**Engineer:** The target is the peptidase S59 domain of nuclear pore complex protein Nup98-Nup96 from Dictyostelium discoideum.

Target sequence: RDGYQCVPSIKELSKKTDKELSSVQGFTISRDGCGSIYFPGSTNLVALDLDDIVDIEPREVSVYKDEETKPEIGYGLNRDAVVTLENCWPKNKNGEVVKEDGTILDKYENALKKVSAKSDCGFVSYSRSNGTWVFTVKHF

Starting antibody Fv, with each chain numbered sequentially: VH: QVQLQESGPGLVKPSQTLSLTCSFSGFSFTSVGQIVGWIRQPSGKGLEWLAHISAKNAKHYNPSLKSRLTISKDTSKNQVSLKITSVTAADTAVYFCARDSSGTGVFDSWGQGTLVTVSS VL: DIQMTQSTSSLSASVGDRVTITCRASQSIGYDLNWYQQKPGKAVKLLIYWADRLESGVPSRFSGSGSGTDYTLTISSLQQEDFATYFCQQDTSLTSTFGQGTKLEIK

Here is the predicted structure of the unmutated complex.
Amino acid sequence: RDGYQCVPSIKELSKKTDKELSSVQGFTISRDGCGSIYFPGSTNLVALDLDDIVDIEPREVSVYKDEETKPEIGYGLNRDAVVTLENCWPKNKNGEVVKEDGTILDKYENALKKVSAKSDCGFVSYSRSNGTWVFTVKHF
Amino acid sequence: QVQLQESGPGLVKPSQTLSLTCSFSGFSFTSVGQIVGWIRQPSGKGLEWLAHISAKNAKHYNPSLKSRLTISKDTSKNQVSLKITSVTAADTAVYFCARDSSGTGVFDSWGQGTLVTVSS
Amino acid sequence: DIQMTQSTSSLSASVGDRVTITCRASQSIGYDLNWYQQKPGKAVKLLIYWADRLESGVPSRFSGSGSGTDYTLTISSLQQEDFATYFCQQDTSLTSTFGQGTKLEIK
């Protein structure tokens, strides 16, 4: 779990009974410099291997990378969530990140809205000041 | 090394259902935003987009063909499938699958295509 | 329903020529326009996305321009390997449409 953190922390979670783990409030998992996934309300974490389930990369997120372990919608982490991805910037011809407000960022924000629409996600925001992309999912 | 490969029946009789499979490697179809789509090309003609499916099972279809099309995925097998019902000679084409890695409508990797002929 | 029109179906040119291929949308599609190259017996290759952005590994002699409804693909100095059919594609919303293609033949 290098660079990953959660709220409540792994140490706090390890002290909980199975009943307490079945109803964790506001569970959040994040990766330094990449982003976070916030699960509103109550989440059942019993018997979950977070290292196997969650993968947060630059401008990319996957929950249940192994489809064989993916529960039905509404169970475990296959539920509604708010995804925040950091440092989402387009690149120029030379592979350099473009942060200047203008036509390239107009195209990029439009593209992020299309990504959300095509995957049945809810676009929330894109910050041109720091490259933060926020969207909602109904499930993974 | 992203690779996609189409497979299909080659020959289908009119009124039957055409089934196509796209098998891919070099990526896992699990990241939010990833899309795989189907495009066809009748001989000597242009490209016609048919359908696409996201890694999270969101599906969209060409409106003129929607009633005849079904797209599905099997992520554990790295496959996306397309079915076309009630085929006619107009469905004779080369069928391509393609990946849109970012979900922005940009097909960045394509298969070689498979010819399907509809003939009695 | 957005129609994409490539009014020239076939174009002949010589190695070294500057070649321009046009594409027109039936309504405004902003910058949601991509260009593809198809060679006989080969997989289709992405050249340009978002109207004017060059895909990685595509030679710099290819460029795109346009916004709104009118778009252009330019090959600044035609090479023998550029013999192919070129397609534009719009993707403004949830569905996609391709142009009919322009076949580029080298004299």

Analyst: Every structure and effect here is predicted, and none comes from measurement.

Engineer: How does VH T30R/H60Y/T104Q with VL L94S look for binding?

Analyst: Unremarkable, with predicted binding about unchanged. VH R30 adds a salt bridge to target D55, and VH Y60 hydrogen-bonds to the backbone of target A117. The small VL S94, however, gives up leucine's packing on target A117 and K118. Gains and losses may cancel, and the start remains the current lead.

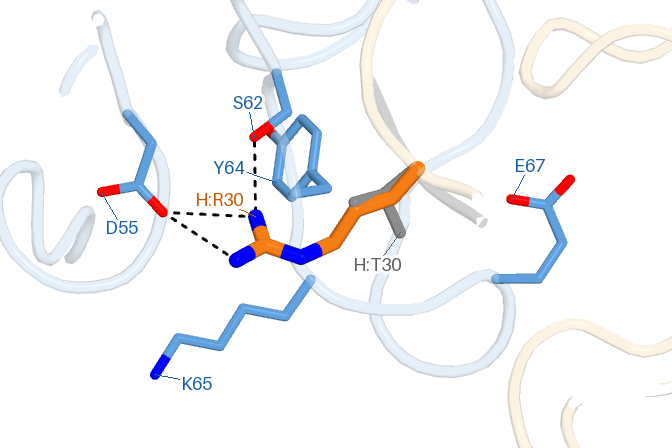
VH T30R near target D55, S62 and K65, with the old side chain gray, the new one orange and target residues blue. These views use one predicted model apiece and draw its polar contacts as dashes; only those that persist from model to model count as bonds in the text.

Engineer: Does VH S31H/V32Y/K56Q weaken or strengthen the association?

Analyst: Neither, in the predictions. VH Y32 reaches a largely hydrophobic patch including target V115, W133 and V137, but loses valine's backbone pairing with target V61. VH Q56 only grazes target F140, where lysine packs, while VH H31 keeps a hydrogen bond to target E60.

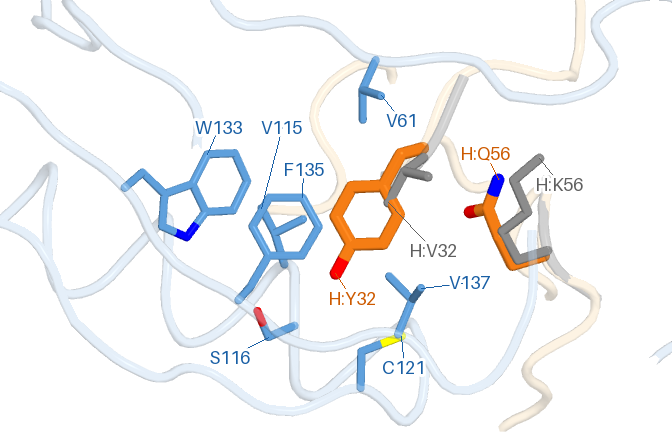
VH V32Y/K56Q with target V61, V115, W133 and F135.

Engineer: Is VH T30H/A58Q/S102D with VL D91F better, worse or the same as the current lead?

Analyst: Worse, as modelled. VH D102 gains a salt bridge to target R59, but VL F91 cannot keep aspartate's bridges to target K114 and K118. Removing that charge may be the cost, though VH D100 now pairs with the latter lysine.

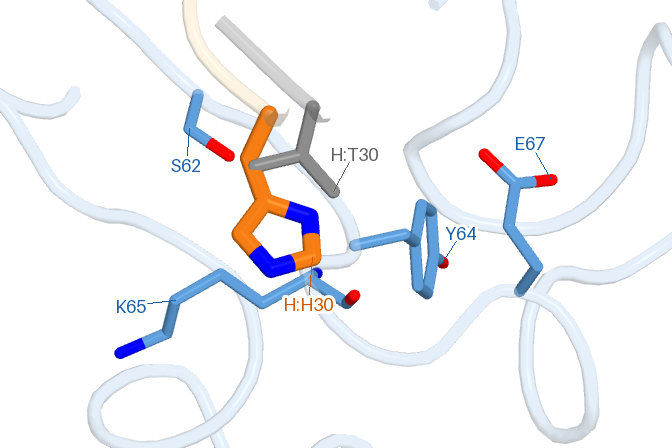
VH T30H with target S62, Y64 and K65.

Engineer: Briefly, what is the binding consequence of VH H52W/H60V with VL Y31E/L94M?

Analyst: A large predicted decline. VH W52 rests against target K118, but VH V60 loses histidine's contact there. VL E31 gives up the ring that lies on target T103 and K107, forming a backbone hydrogen bond but no salt bridge. Lost packing plausibly contributes.

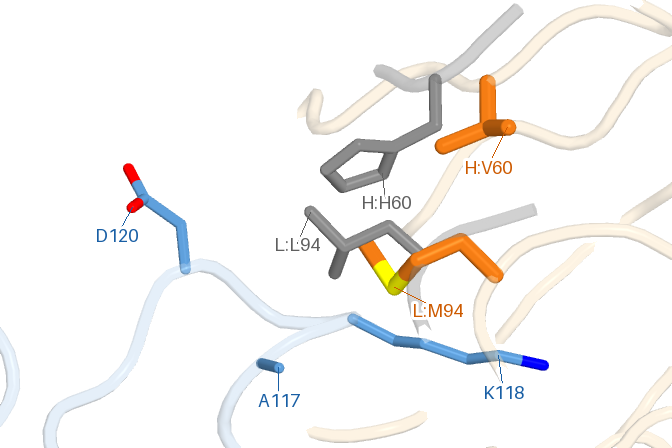
VL L94M and VH H60V with target A117, K118 and D120.

Engineer: How does VL D91E look on its own?

Analyst: Computed binding is about the same. The longer acid keeps the salt bridge to target K114 and drops the one to target K118, suggesting that this second bridge is dispensable here.

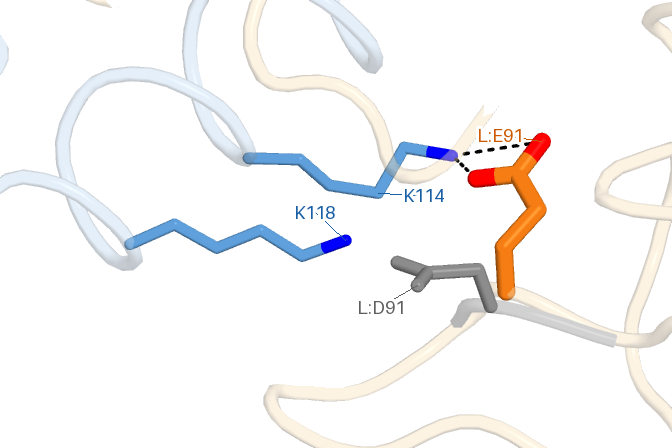
VL D91E with target K114 and K118.

Engineer: Does VH T30D/G33Y with VL R53T weaken or strengthen the association?

Analyst: It is predicted to strengthen it slightly, and becomes the current lead. VH Y33 lies against target R59, E60 and V115, where glycine offers almost nothing. VH D30 pairs with target K65, though close to the like charge of target E60. These gains seem to outweigh lost hydrogen bonds, including those from VL R53 to target K91 and from VH V32 to target V61.

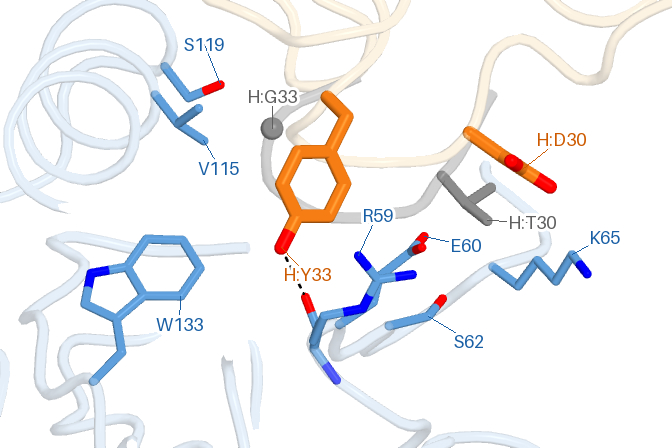
VH G33Y/T30D with target R59, E60, K65 and V115.

Engineer: How does VH S31N/Y33W/G103R with VL W50Y compare with the current lead?

Analyst: It is predicted to be worse. VH W33 reaches target L85, W133 and F135, and VL Y50 keeps tryptophan's contacts. Beside the new VH R103, however, VH T104 loses its hold on target A111 and K114. The contacts do not single out a cause.

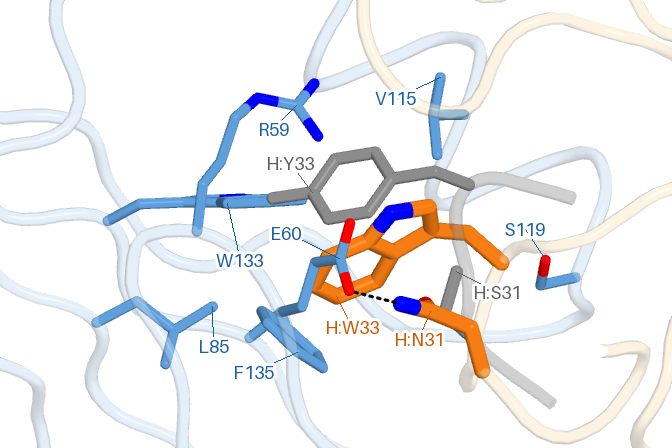
VH Y33W/S31N with target E60, L85, W133 and F135, the old binder laid onto the new pose.

Engineer: What is the predicted consequence of VH D30R/Y33G with VL T53F/L94S?

Analyst: Decline. VH G33 surrenders tyrosine's packing on target R59, E60 and V115, and VL S94 loses leucine's on target A117 and K118. New contacts from VL F53 to target I104 and K107 apparently cannot compensate.

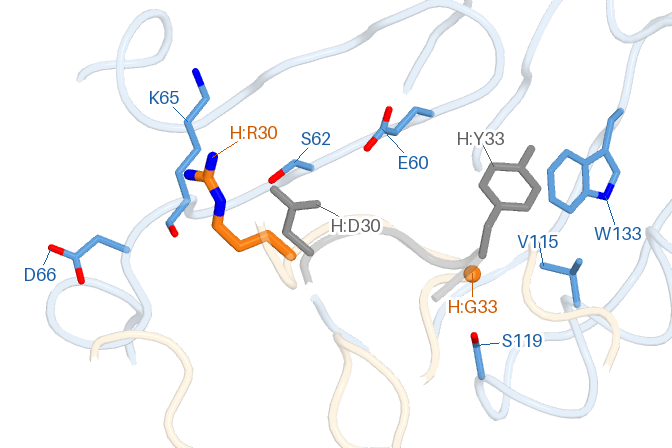
VH Y33G/D30R with target E60, K65 and V115.

Engineer: How does VH S31G/Y33L with VL T92Y look for binding?

Analyst: Very poor; predicted binding deteriorates sharply. VH L33 touches target V115 and W133 but lacks tyrosine's hydrogen bond to target R59. VL Y92 adds bulk without gaining contact, and neighboring VL D91 loses its bridge to target K118. None of this clearly explains so large a drop.

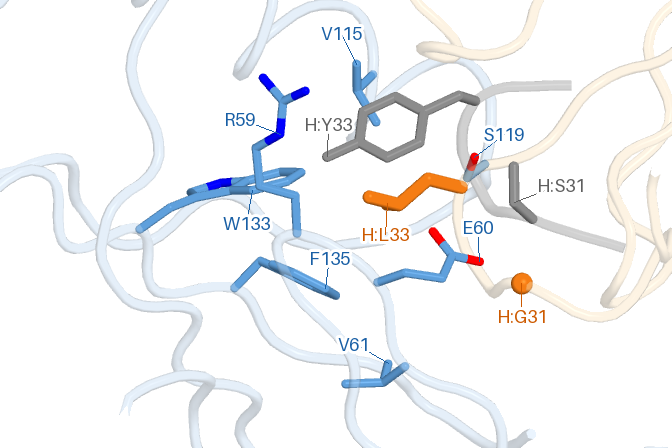
VH Y33L/S31G with target R59, E60, V115 and W133.

Engineer: Does VH Y33L/G105S with VL Y31F/T53Q weaken or strengthen the association?

Analyst: It strengthens it in the model, making this candidate the current lead. The pose shifts, and VH L33 meets target W133 and F135, aromatic partners suited to leucine. VH S105 fits against target A111 and K114 and hydrogen-bonds to target K118, which glycine only brushes. VL Q53 picks up target I104. Since VH Y33L also appears in the previous candidate, its companions probably make the difference.

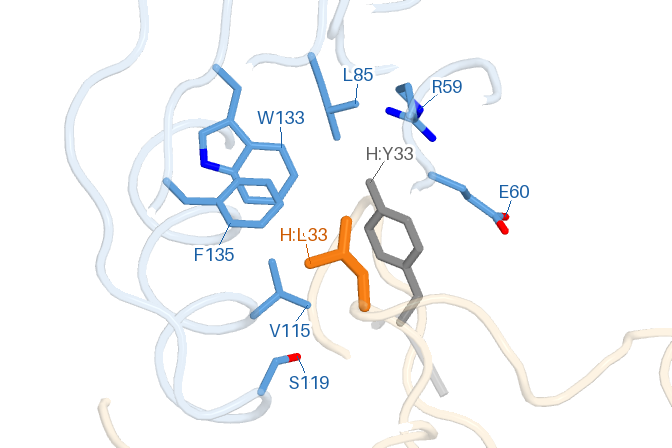
VH Y33L with target V115, W133 and F135.

Engineer: Is VH S31G alone better, worse or the same?

Analyst: Slightly better, as computed, so it joins the current lead. Serine's contacts with target E60 and V61 fade, but the backbones of VH V32 and L33 gain hydrogen bonds to target E60. Glycine's flexibility may let the loop settle against that strand.

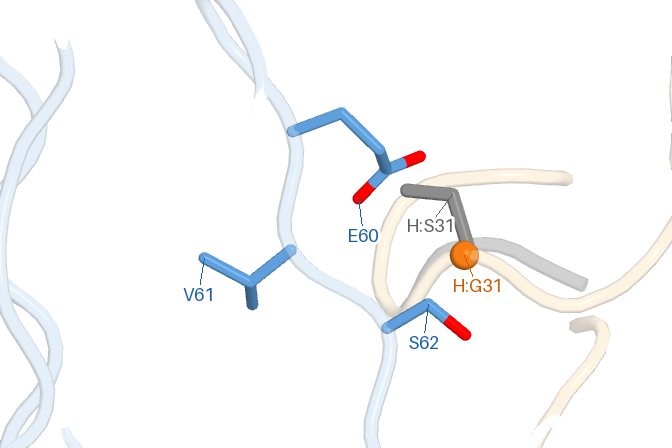
VH S31G with target E60, V61 and S62.

Engineer: Sum up the binding consequence of VH A58H.

Analyst: Essentially none is predicted. Histidine sits on target S119 and D120 just as alanine does, and nearby VH K56 trades some contacts for others. Alanine stays.

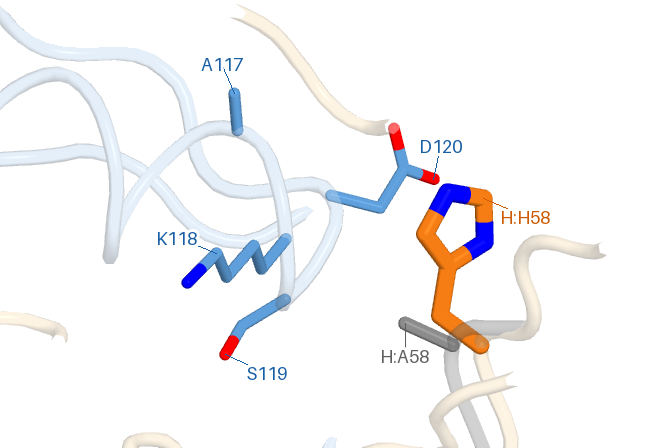
VH A58H with target S119 and D120.

Engineer: How does VH G31H/V32W/H52E with VL W50D look?

Analyst: Very poor, with a steep fall in modelled binding. The pose shifts, bulky VH W32 loses the backbone pairing with target V61, and VL D50 no longer covers target Y108 and A111. A salt bridge from VH E52 to target K118 does not rescue the candidate.

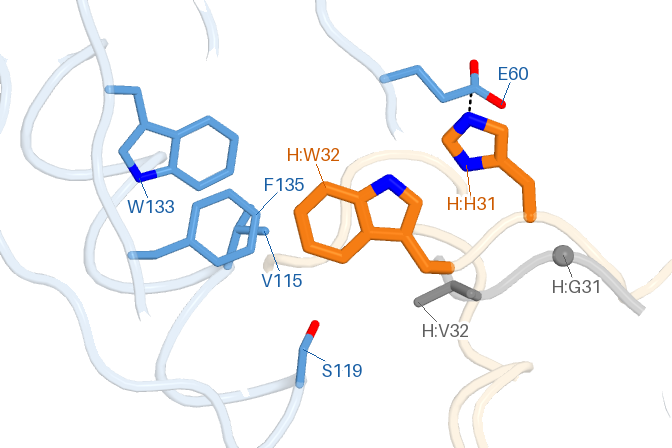
VH V32W/G31H with target E60, V115 and W133, the old binder laid onto the new pose.

Engineer: Does VL F31Y weaken or strengthen the association?

Analyst: It is expected to do neither. Both rings lie on target T103 and K107, so the hydroxyl seems to add nothing. The current lead keeps phenylalanine.

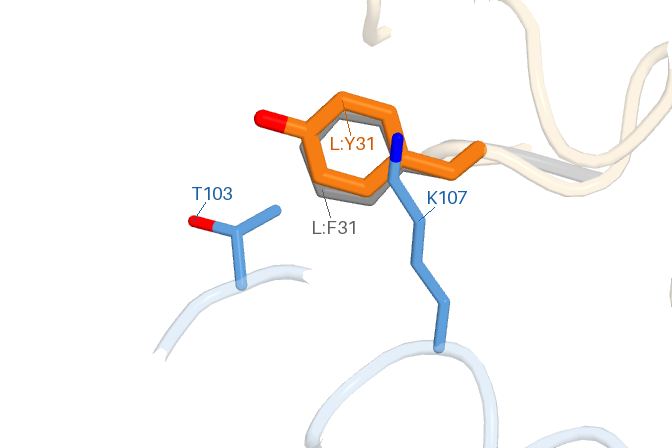
VL F31Y with target T103 and K107.

Engineer: Is VH L33V/Q34Y/H52D with VL W50D better, worse or the same?

Analyst: Far worse in the predictions, with a shifted pose. The shorter VH V33 no longer reaches target W133 and F135, VH Y34 loses glutamine's hydrogen bond to target E60, and VL D50 again leaves target Y108 and A111. Together these probably outweigh the bridge from VH D52 to target K118.

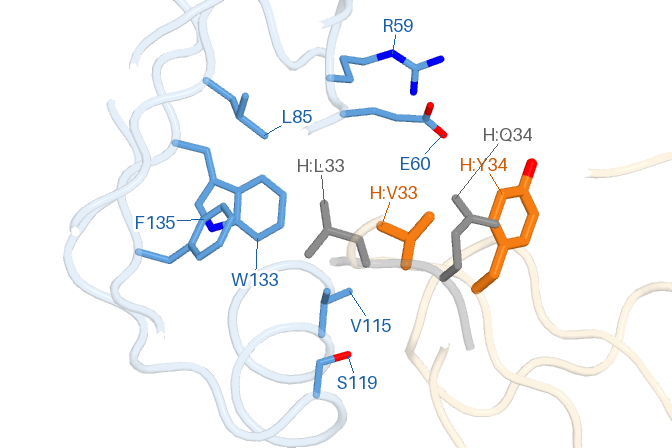
VH L33V/Q34Y with target E60, V115, W133 and F135.

Engineer: Give me a verdict on the expected effect of VH D30S/L33G with VL F31Y.

Analyst: Decline. VH G33 loses leucine's packing on target E60, V115, W133 and F135. That is the likeliest cause, since VH S30 keeps contact with target S62 and K65, and VL F31Y is neutral alone.

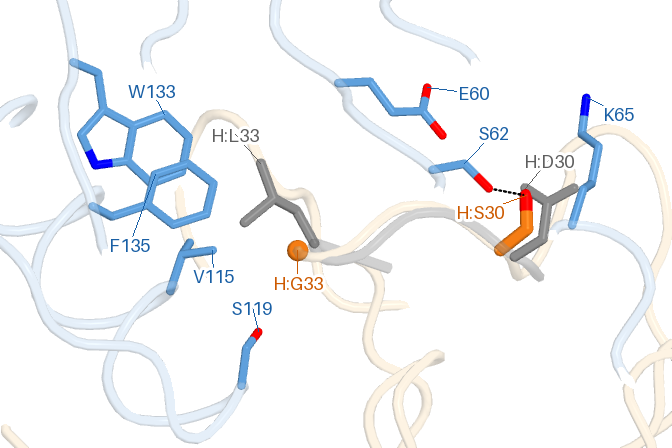
VH L33G/D30S with target S62, K65, W133 and F135.

Engineer: How does VH V32R look for binding?

Analyst: Poor; computed binding deteriorates. Arginine keeps the backbone pairing with target V61 and even adds contacts with target C121, V137 and H139. Placing a charge in such hydrophobic surroundings may be costly, though, and VH L33 loses target F135 while VH Q34 loses its bond to target E60.

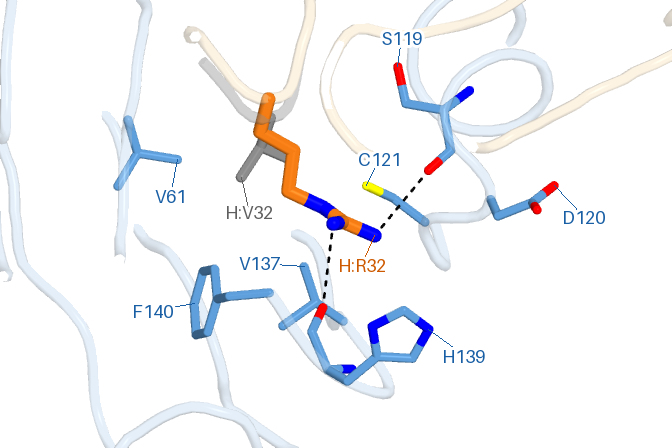
VH V32R with target V61, C121, V137 and F140.

Engineer: Does VH V32L/D100E/S101L with VL W50N weaken or strengthen the association?

Analyst: It weakens it, as modelled. VH L32 keeps its backbone bonds and packs more widely, VH E100 still bridges to target K118, and VH L101 makes no lasting contact. VL N50 loses tryptophan's packing on target Y108 and A111, making it the main suspect.

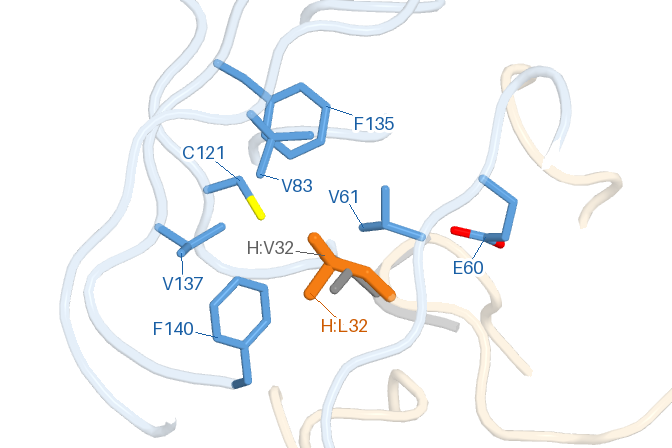
VH V32L with target V61, F135, V137 and F140.

Engineer: Is VH D30R/S102T/G103D/T104N better, worse or the same as the current lead?

Analyst: About the same by prediction, so it is not carried forward. VH T102 gains a backbone hydrogen bond and VH D103 a salt bridge, both to target R59, while VH R30 stays on target K65 but loses target S62. The new polar contacts may only repay the cost of displacing water.

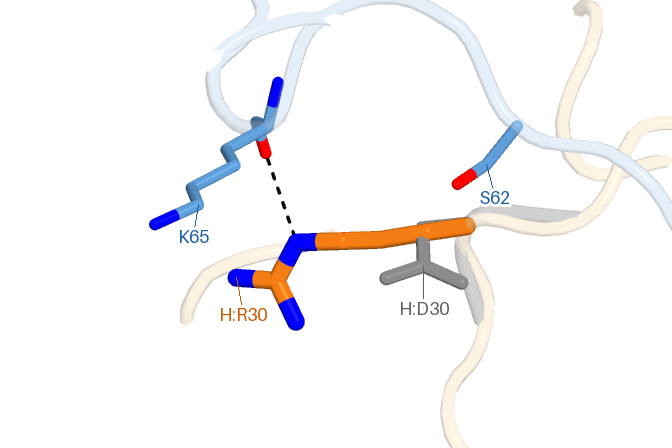
VH D30R with target S62 and K65.

Engineer: Which candidate is best overall?

Analyst: The one carrying VH T30D/S31G/G33L/G105S and VL Y31F/R53Q. It is predicted to bind far better than the start, with a confidently modelled interface.

Its sequence: VH: QVQLQESGPGLVKPSQTLSLTCSFSGFSFDGVLQIVGWIRQPSGKGLEWLAHISAKNAKHYNPSLKSRLTISKDTSKNQVSLKITSVTAADTAVYFCARDSSGTSVFDSWGQGTLVTVSS VL: DIQMTQSTSSLSASVGDRVTITCRASQSIGFDLNWYQQKPGKAVKLLIYWADQLESGVPSRFSGSGSGTDYTLTISSLQQEDFATYFCQQDTSLTSTFGQGTKLEIK

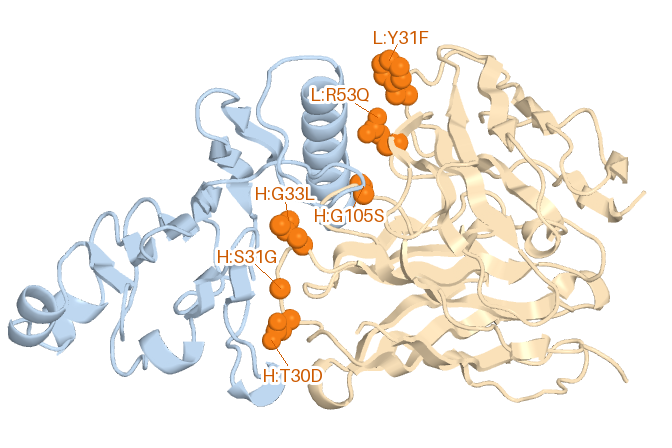
The whole final complex, with the target pale blue, the binder pale orange and side chains that differ from the start as orange spheres.

Engineer: What does this target want from a binder?

Analyst: The predictions favor a VH CDR1 loop whose backbone bonds to the target strand from E60 to S62. That goes with glycine at VH 31, valine at VH 32 and, in this pose, a leucine at VH 33 that reaches target V115, W133 and F135. VH 30 appears more tolerant.

They also favor acids facing the target's helical lysines: VL D52 at target K107, VL D32 and D91 at target K114, and VH D100 at target K118, supported by the small, polar VH S105. Aromatic rings cover the adjoining surface, with tryptophan at VL 50 and phenylalanine or tyrosine at VL 31.

They disfavor arginine at VH 32. Shrinking VH L33, replacing VL W50 or VH H52, and removing the acid at VL 91 also look unfavorable, although those replacements only come alongside others. An extra salt bridge is not expected to make up for lost hydrophobic packing.